Biochemist: What surface of the target does this binder cover?

Structural biologist: A patch of loops on a fibroblast growth factor from Otophysi, a group of fishes. It is rich in positively charged side chains, and the binder is a helical miniprotein of 87 residues. Every structure and every effect on binding here comes from computation, with no measurement behind it.

Biochemist: The target sequence is MEASGGQAGVQDYRRRTRLHCLNGGYHLLILPDGAVQGSREEEHRYSVLRIKAVSPGVVVIEGVEAGRFLSMSEDGTLYGSPSVTDESYFLERIEENHYNTYQSQKYGPNWYVGLKKNGNPKNGSRTHIGQKAIFFLPLQLDQMKD

The starting binder is QIKYGEDVKRILKYREKSKTPEEAVELFAADYLGNDPEKIAAAKERTYKELERLLKEAKENGDEEAAQEILNVFDDIEDAFDALEAQ

The two are predicted to dock like this:
């Protein structure tokens, strides 16, 4: 059986995805009240995200059920905004360990999306590239019709 | 070289003899705060403000080595206070 010759590594970031954090195995949640948290629940309704590229390497991350957009405030706090703002843009990078990192476009460099060991959001001003807290594995949902 | 305040210095002294940062903060809370939740919350707030200030100063001075050390200390202390408060 021949390998497909195409670089089929076309990733549809507009499909539904969960972000699985290396630090403690939490999925990133965006809640209806705008809180950001982690949960180890395998299929939490608020862990379903839609990640959309807005330019090369820049994404917006929507909590599908909450209808809110992952954002980082000037003090480094993660929250879900009811609309896309300039705080809602993140630099997405696939790292050598095959996990993704997400840096605030507005307040970076080195202000990452992260979850603490207890599953609560880590403040972006206290993140750095050496931490497990900032590494996320996108887990694509088997949803074909959205 | 980094001039930590008294509470951080006490935690770091316990850290020298502890297996984990969690143990160091537990000992600090028992010995200096009487395991009082309100005193623990106040010490946490003072400690975070101090570490944030020191980190800002290190970055403004271009002292990358100090900034990295402060970040590492801060990370351990944050996780340790989280663990203590979950008990």
């Amino acid at each position: 059986m021949e390998a497909s010759g195409g670089q089929a590594g076309v990733q549809d970031y507009r499909r539904r995805t969960r972000l699985h954090c290396l630090n403690g195995g939490y999925h990133l949640l965006i809640l209806p009240d705008g809180a950001v948290q982690g949960s180890r629940e395998e299929e939490h309704r608020y862990s379903v995200l839609r990640i959309k590229a807005v330019s090369p390497g820049v994404v917006v991350i929507e909590g599908v059920e909450a209808g809110r957009f992952l954002s980082m405030s000037e003090d480094g706090t993660l929250y879900g905004s009811p609309s896309v703002t300039d705080e809602s843009y993140f630099l997405e990078r696939i790292e050598e360990n095959h996990y993704n990192t997400y840096q605030s476009q507005k307040y970076g460099p080195n202000w990452y999306v992260g979850l603490k060991k207890n599953g609560n959001p880590k403040n972006g001003s206290r993140t750095h590239i050496g931490q497990k807290a900032i590494f996320f594995l996108p887990l694509q949902l088997d949803q074909m019709k959205d | 070289q980094i001039k930590y305040g008294e509470d951080v210095k006490r935690i770091l002294k316990y850290r020298e003899k502890s297996k984990t940062p969690e143990e160091a903060v537990e000992l600090f809370a028992a010995d200096y705060l009487g395991n009082d939740p309100e005193k623990i919350a106040a010490a946490k707030e003072r400690t975070y403000k101090e570490l944030e200030r020191l980190l800002k100063e290190a970055k403004e001075n271009g002292d990358e080595e100090a900034a990295q050390e402060i970040l590492n200390v801060f990370d351990d202390i944050e996780d340790a206070f989280d663990a203590l408060e979950a008990q």

How do they meet?

Structural biologist: Mostly through the binder's fourth helix. Its Leu71 and Phe74 rest against the target's Arg126, with Leu71 also reaching His128. The binder's Asp75, Glu78, Asp79 and Asp82 face the target's Lys116, Lys117, Asn118 and Lys122. From the second and third helices, Glu22 and Glu52 form salt bridges to the target's Lys117 and Arg126, respectively.

Biochemist: The first step is A42E, in the binder's third helix, where Ala42 has no steady contact with the target. Is predicted binding diminished?

Structural biologist: Yes, diminished. The glutamate finds no lasting partner either, so the contacts don't explain the loss.

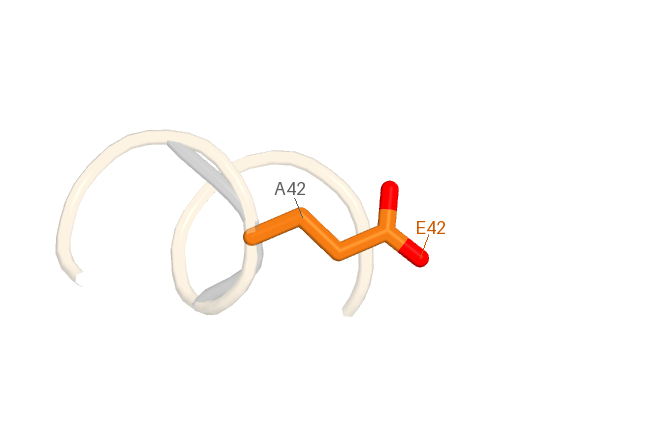
A42E, with the old binder laid onto the new pose and no target residue near enough to draw; close-ups show the old side chain in gray, the new in orange and target residues in blue. Only one of the repeated predictions is pictured each time, with dashes for its possible hydrogen bonds; some don't hold up in repeat predictions, and the text doesn't count them.

Biochemist: Next is D75E+D82H. Asp75 pairs with the target's Lys122, while Asp82 pairs with Lys116 and hydrogen-bonds to Asn118. How does the variant stack up against the starting design?

Structural biologist: Far behind in predicted binding, with no reliable placement on the target. One swap lengthens an acid and the other replaces an acid with a mostly neutral ring. Either could upset the pairing with the lysines.

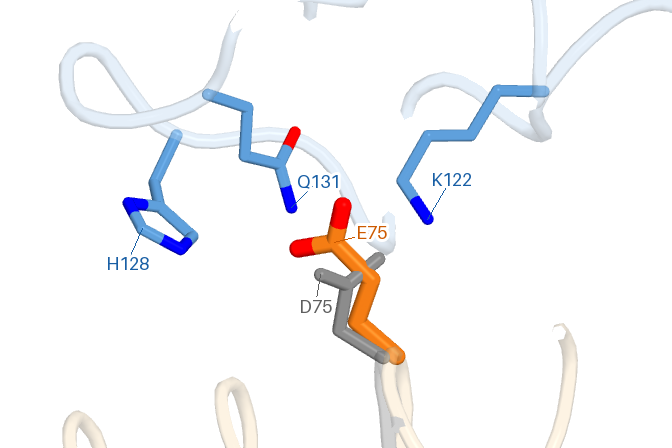
D75E beside target Lys122, His128 and Gln131, with the variant laid onto the earlier pose.

Biochemist: Leu71 lies against the target's Arg126 and His128. Weaker or stronger with L71I?

Structural biologist: Neither, by prediction. Isoleucine keeps His128 but lets go of Arg126, and the binder's Lys59 gains a hydrogen bond to the backbone of the target's Ser125. A similarly sized hydrophobic residue seems tolerable, but the starting design stays.

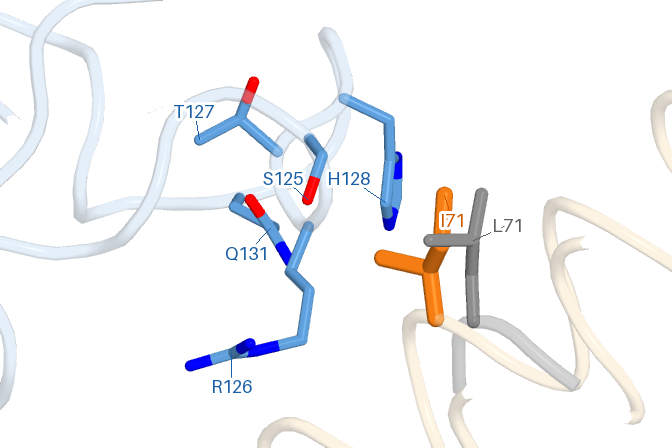
L71I with target Ser125, Arg126, Thr127, His128 and Gln131.

Biochemist: Glu78 leans on the target's Lys116 and forms salt bridges with Lys116, Lys122 and Arg126. Does E78K make a better binder?

Structural biologist: No, a worse one is predicted, and its position on the target is uncertain. Reversing the charge amid those basic residues probably turns attraction into repulsion.

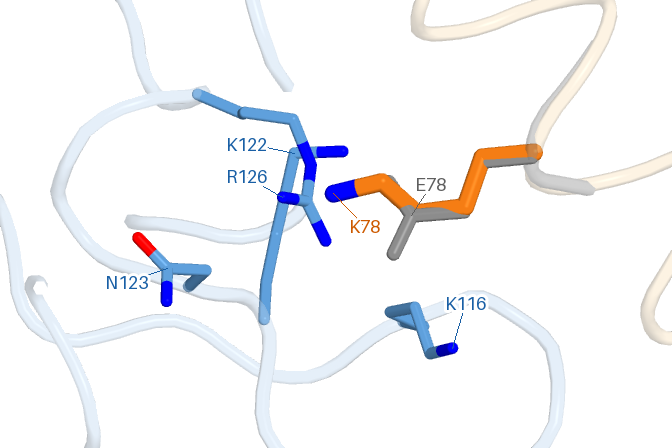
E78K among target Lys116, Lys122 and Arg126, with the variant laid onto the earlier pose.

Biochemist: E22Q changes the acid that pairs with the target's Lys117. Is modelled binding increased, decreased or unchanged?

Structural biologist: Decreased. Glutamine has a similar shape but no charge, and it makes no steady contact. The binder's Asp79 picks up a salt bridge to the target's Lys116 and a hydrogen bond to Asn118, apparently too little to compensate.

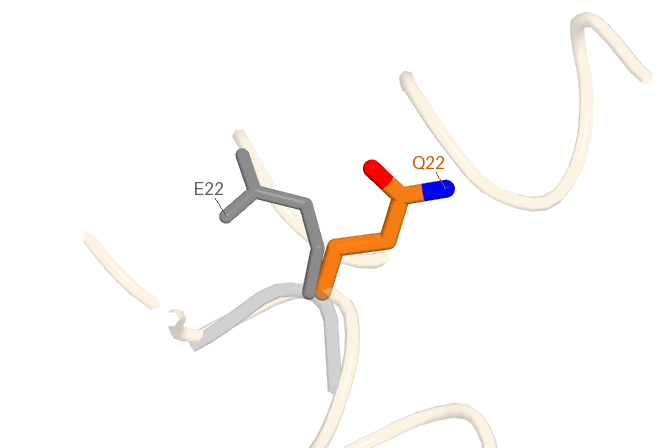
E22Q, with the old binder laid onto the new pose and no target residue near enough to draw.

Biochemist: L71I+E78K combines swaps at the leucine on the target's Arg126 and His128 and the glutamate among its basic residues. Is affinity expected to increase?

Structural biologist: No, a decrease is expected. The binder sits differently, with Ile71 against the target's His98, Tyr99 and Leu137, and Lys78 without a regular partner. The single swaps point to the charge reversal as the likelier cause.

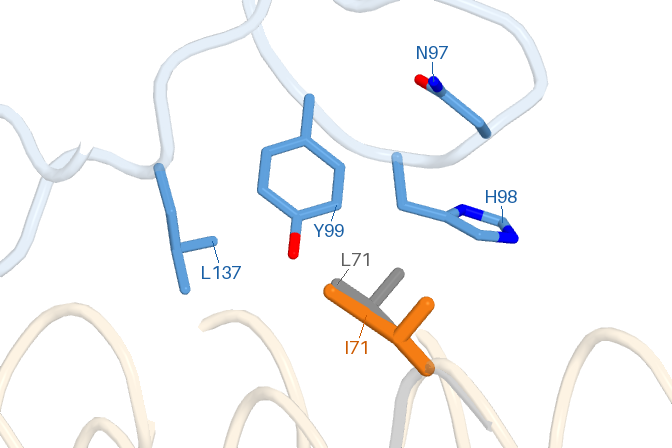
L71I near target His98, Tyr99 and Leu137, with the old binder laid onto the new pose.

Biochemist: Leu55, in the third helix, only grazes the target's Ser125. Is predicted binding diminished with L55Q?

Structural biologist: No, it is enhanced, and this becomes the best design so far. Gln55 also just brushes Ser125, while the binder's Gln68 now settles against the target's His128. An amide may suit this polar edge better than leucine, though its own contacts hardly show why.

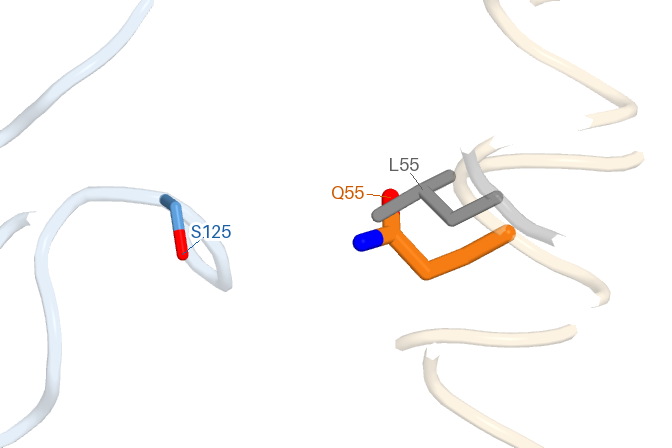
L55Q beside target Ser125.

Biochemist: On that design comes Q55M+N72V. Gln55 brushes the target's Ser125, and Asn72 hydrogen-bonds to His128. How does it stack up against the best design so far?

Structural biologist: Behind it in the prediction. Met55 still skims Ser125, but Val72 has no steady contact, and Gln68 comes away from His128. Valine cannot make that side-chain hydrogen bond and is less suited to a helix than many residues, but the methionine may share the blame.

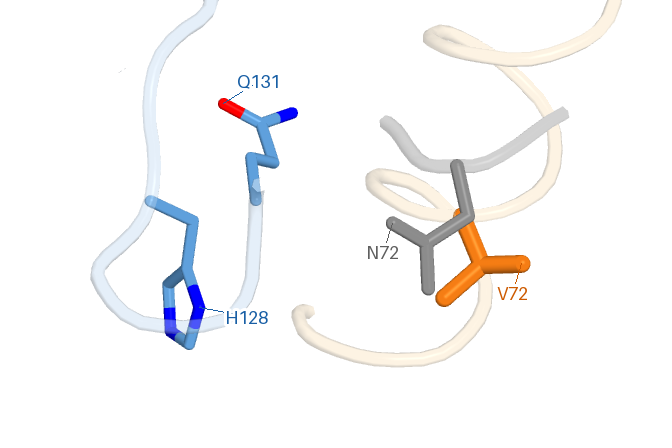
N72V near target His128 and Gln131.

Biochemist: Back to Leu71, resting on the target's Arg126 and His128. Weaker or stronger with L71Q?

Structural biologist: Predicted to be much weaker, with no dependable pose. Since isoleucine is tolerated, the position probably needs a nonpolar surface to lay against the histidine ring and the arginine's hydrocarbon stem.

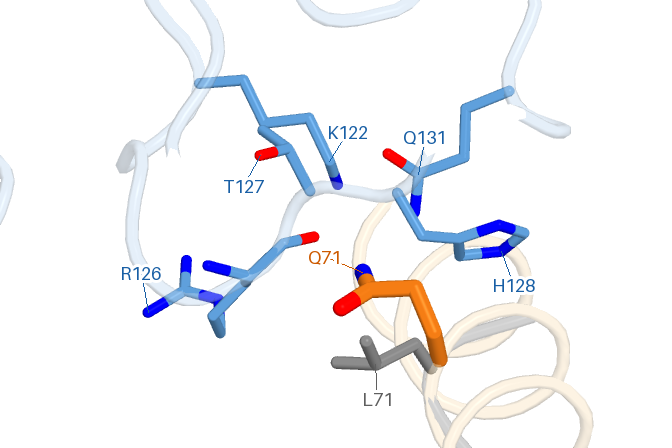
L71Q near target Arg126, Thr127 and His128, with the variant laid onto the earlier pose.

Biochemist: Thr47, in the third helix, has no steady hold on the target. Does T47I make a better binder?

Structural biologist: No, the model gives a worse one. Isoleucine makes no steady contact either, which leaves the cause unclear.

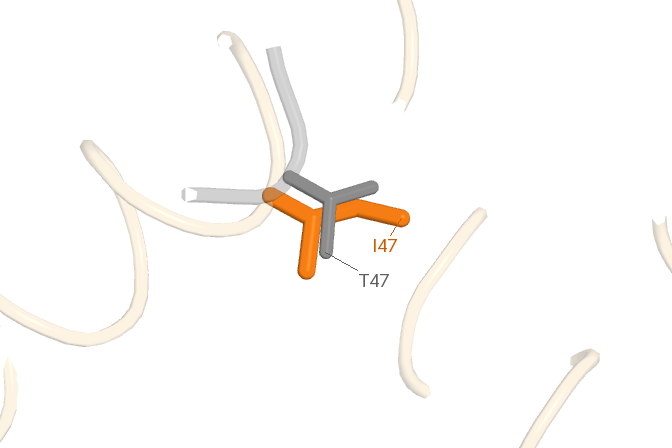
T47I, with no target residue near enough to draw.

Biochemist: Now L71Q+E78Q. Leu71 covers the target's Arg126 and His128, and Glu78 here pairs with Lys116 and Arg126. Is computed binding increased, decreased or unchanged?

Structural biologist: Greatly decreased, and the binder cannot be placed with confidence. Neutralizing Glu78 would forfeit its salt bridges, but L71Q alone already causes a large drop, so the cost of E78Q is unknown.

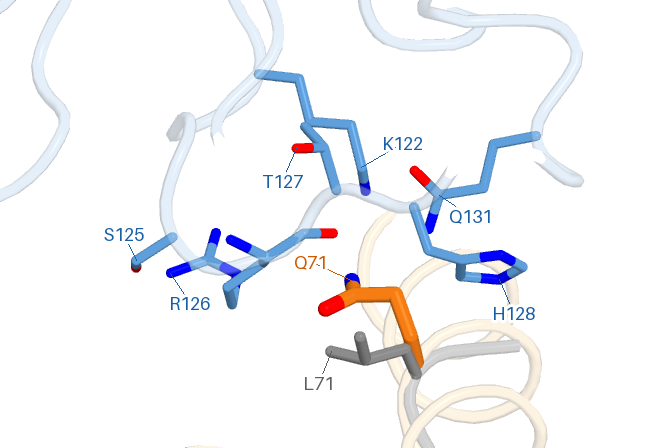
L71Q near target Lys122, Arg126 and His128, with the variant laid onto the earlier pose.

Biochemist: Tyr48, also in the third helix, makes no lasting contact with the target. Is Y48E expected to increase affinity?

Structural biologist: No, a large decrease is expected, and the pose becomes unreliable. No lost contact accounts for it. The aromatic ring may help hold the binder's own helices in place.

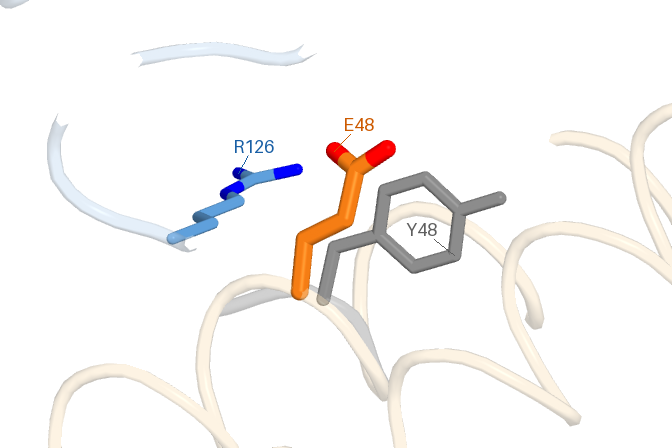
Y48E near target Arg126.

Biochemist: Asp79 sits against the target's Lys117. Is predicted binding diminished with D79W?

Structural biologist: Yes, sharply, and no convincing pose emerges. Tryptophan may simply be too bulky and nonpolar for a spot beside these lysines.

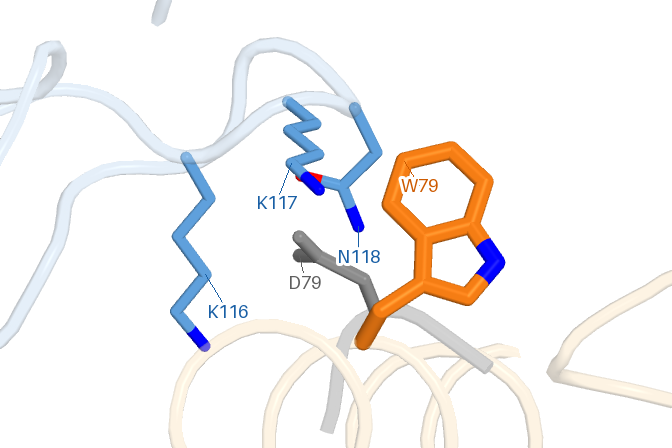
D79W by target Lys116, Lys117 and Asn118.

Biochemist: Then E52D+D79N. In the current design Glu52 only grazes the target's Ser125 and Arg126, and Asp79 rests on Lys117. How does it stack up against the best design so far?

Structural biologist: Ahead in predicted binding, so both swaps are carried forward. Asp52 lightly touches Arg126, Asn79 stays on Lys117, and the binder's Gln55 gains a hydrogen bond to the backbone of Ser125. Neither swap can be credited alone, but position 79 seems to manage without a charge when the residue stays small and polar.

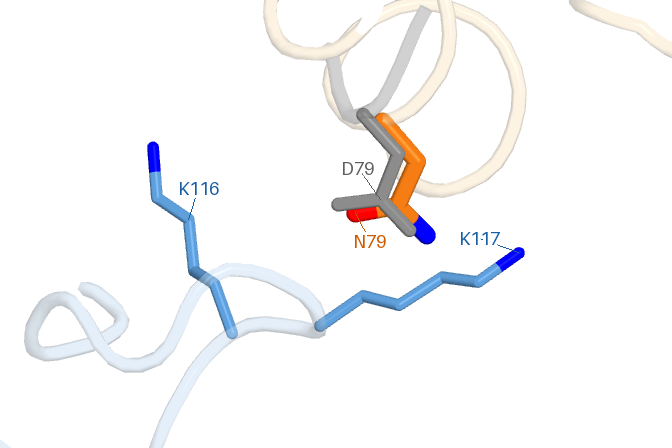
D79N beside target Lys116 and Lys117.

Biochemist: T47I+Y48E now changes both of those third-helix neighbors, neither in steady contact with the target. Weaker or stronger?

Structural biologist: Far weaker, as modelled. Ile47 stays out of contact, Glu48 just reaches the target's Arg126, and the binder's Leu51 moves against that arginine. Meanwhile Phe74 loses it, and Gln55 and Lys59 lose their hydrogen bonds to the target's Ser125 backbone. This fits the idea that Tyr48 supports the binding face, although each swap is also unfavorable alone.

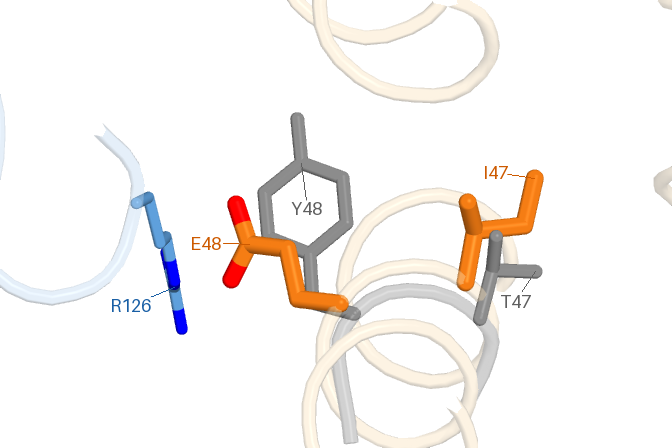
T47I+Y48E with target Arg126.

Biochemist: Val25, in the second helix, has no regular partner on the target. Does V25L make a better binder?

Structural biologist: No, it is predicted to be about the same, and is not kept. Leu25 makes no steady contact. The binder's Asp75 gains a hydrogen bond to the target's Gln131 while Glu22 loses its salt bridge to Lys117, and the changes may cancel.

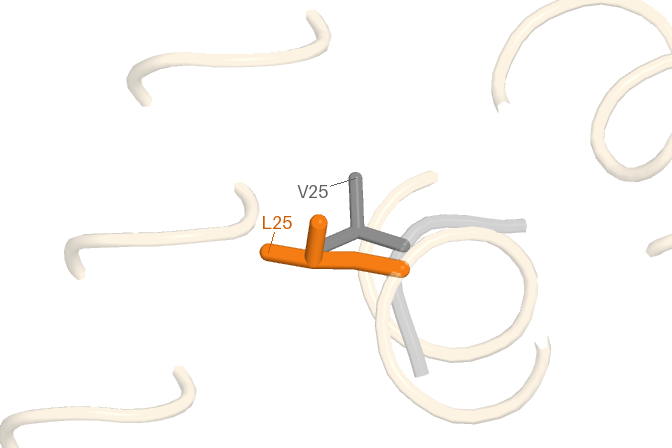
V25L, with no target residue near enough to draw.

Biochemist: Ala41, in the third helix, also lacks a steady target contact. With A41K, is predicted binding increased, decreased or unchanged?

Structural biologist: Essentially unchanged, so alanine stays. The lysine doesn't engage the target, and is presumably too distant for its charge to matter.

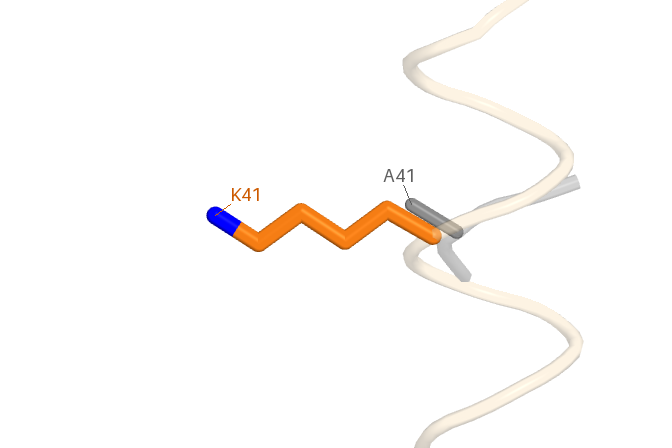
A41K, with no target residue near enough to draw.

Biochemist: Gln55 now hydrogen-bonds to the backbone of the target's Ser125. Is Q55N expected to increase affinity?

Structural biologist: Yes, an increase is expected, and the swap is kept. Asparagine preserves that bond with a shorter side chain. Salt bridges also form from the binder's Asp52 to the target's Arg126, and from Glu78 to Lys122. The shorter reach may let the helices settle closer to the loop.

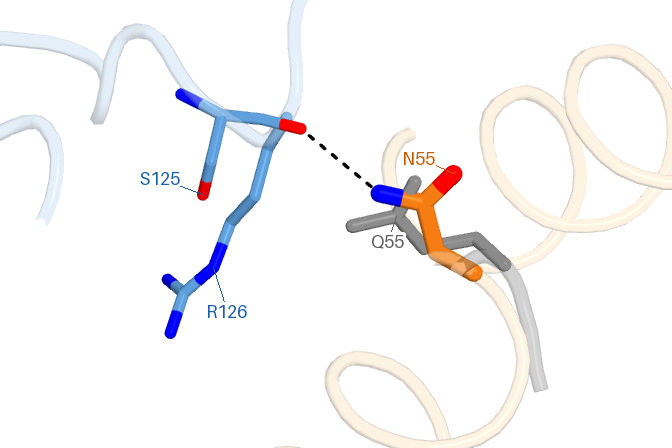
Q55N beside target Ser125 and Arg126.

Biochemist: Which design is best overall?

Structural biologist: That last one, with E52D+L55N+D79N relative to the start. Its predicted binding is far better, and its interface is modelled with confidence. Its sequence is QIKYGEDVKRILKYREKSKTPEEAVELFAADYLGNDPEKIAAAKERTYKELDRLNKEAKENGDEEAAQEILNVFDDIENAFDALEAQ

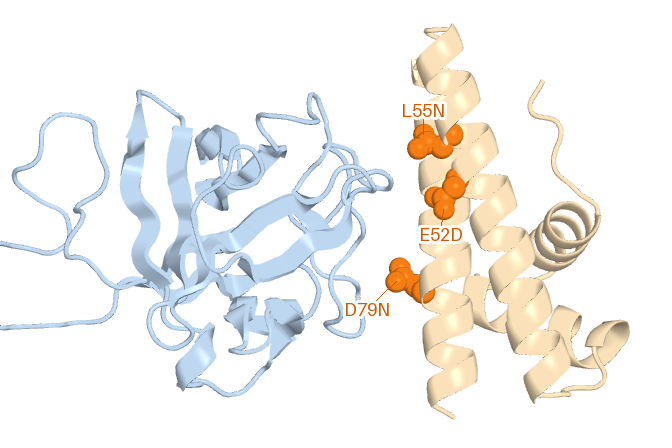
The final complex, with the target pale blue, the binder pale orange and the side chains that differ from the start as orange spheres.

Biochemist: So what does this target want from a binder?

Structural biologist: The predictions favor acids facing its basic loops: the binder's Glu78 among the target's Lys116, Lys122 and Arg126, with Glu22 at Lys117, Asp52 at Arg126, Asp75 at Lys122 and Asp82 at Lys116 and Asn118. They favor hydrophobic packing on Arg126 and His128, supplied by Leu71, with Phe74 helping at the arginine. Around that core, the binder's amides fit well: Asn55 at the target's Ser125 backbone, Gln68 and Asn72 at His128, and Asn79 against Lys117. Some of these roles rest only on modelled contacts or paired swaps.

The predictions disfavor a positive charge at binder position 78, a neutral amide at 22, polar glutamine at 71 and a bulky ring at 79. They also favor keeping Ala42, Thr47 and especially Tyr48, so a residue that doesn't touch the target is not necessarily free to change.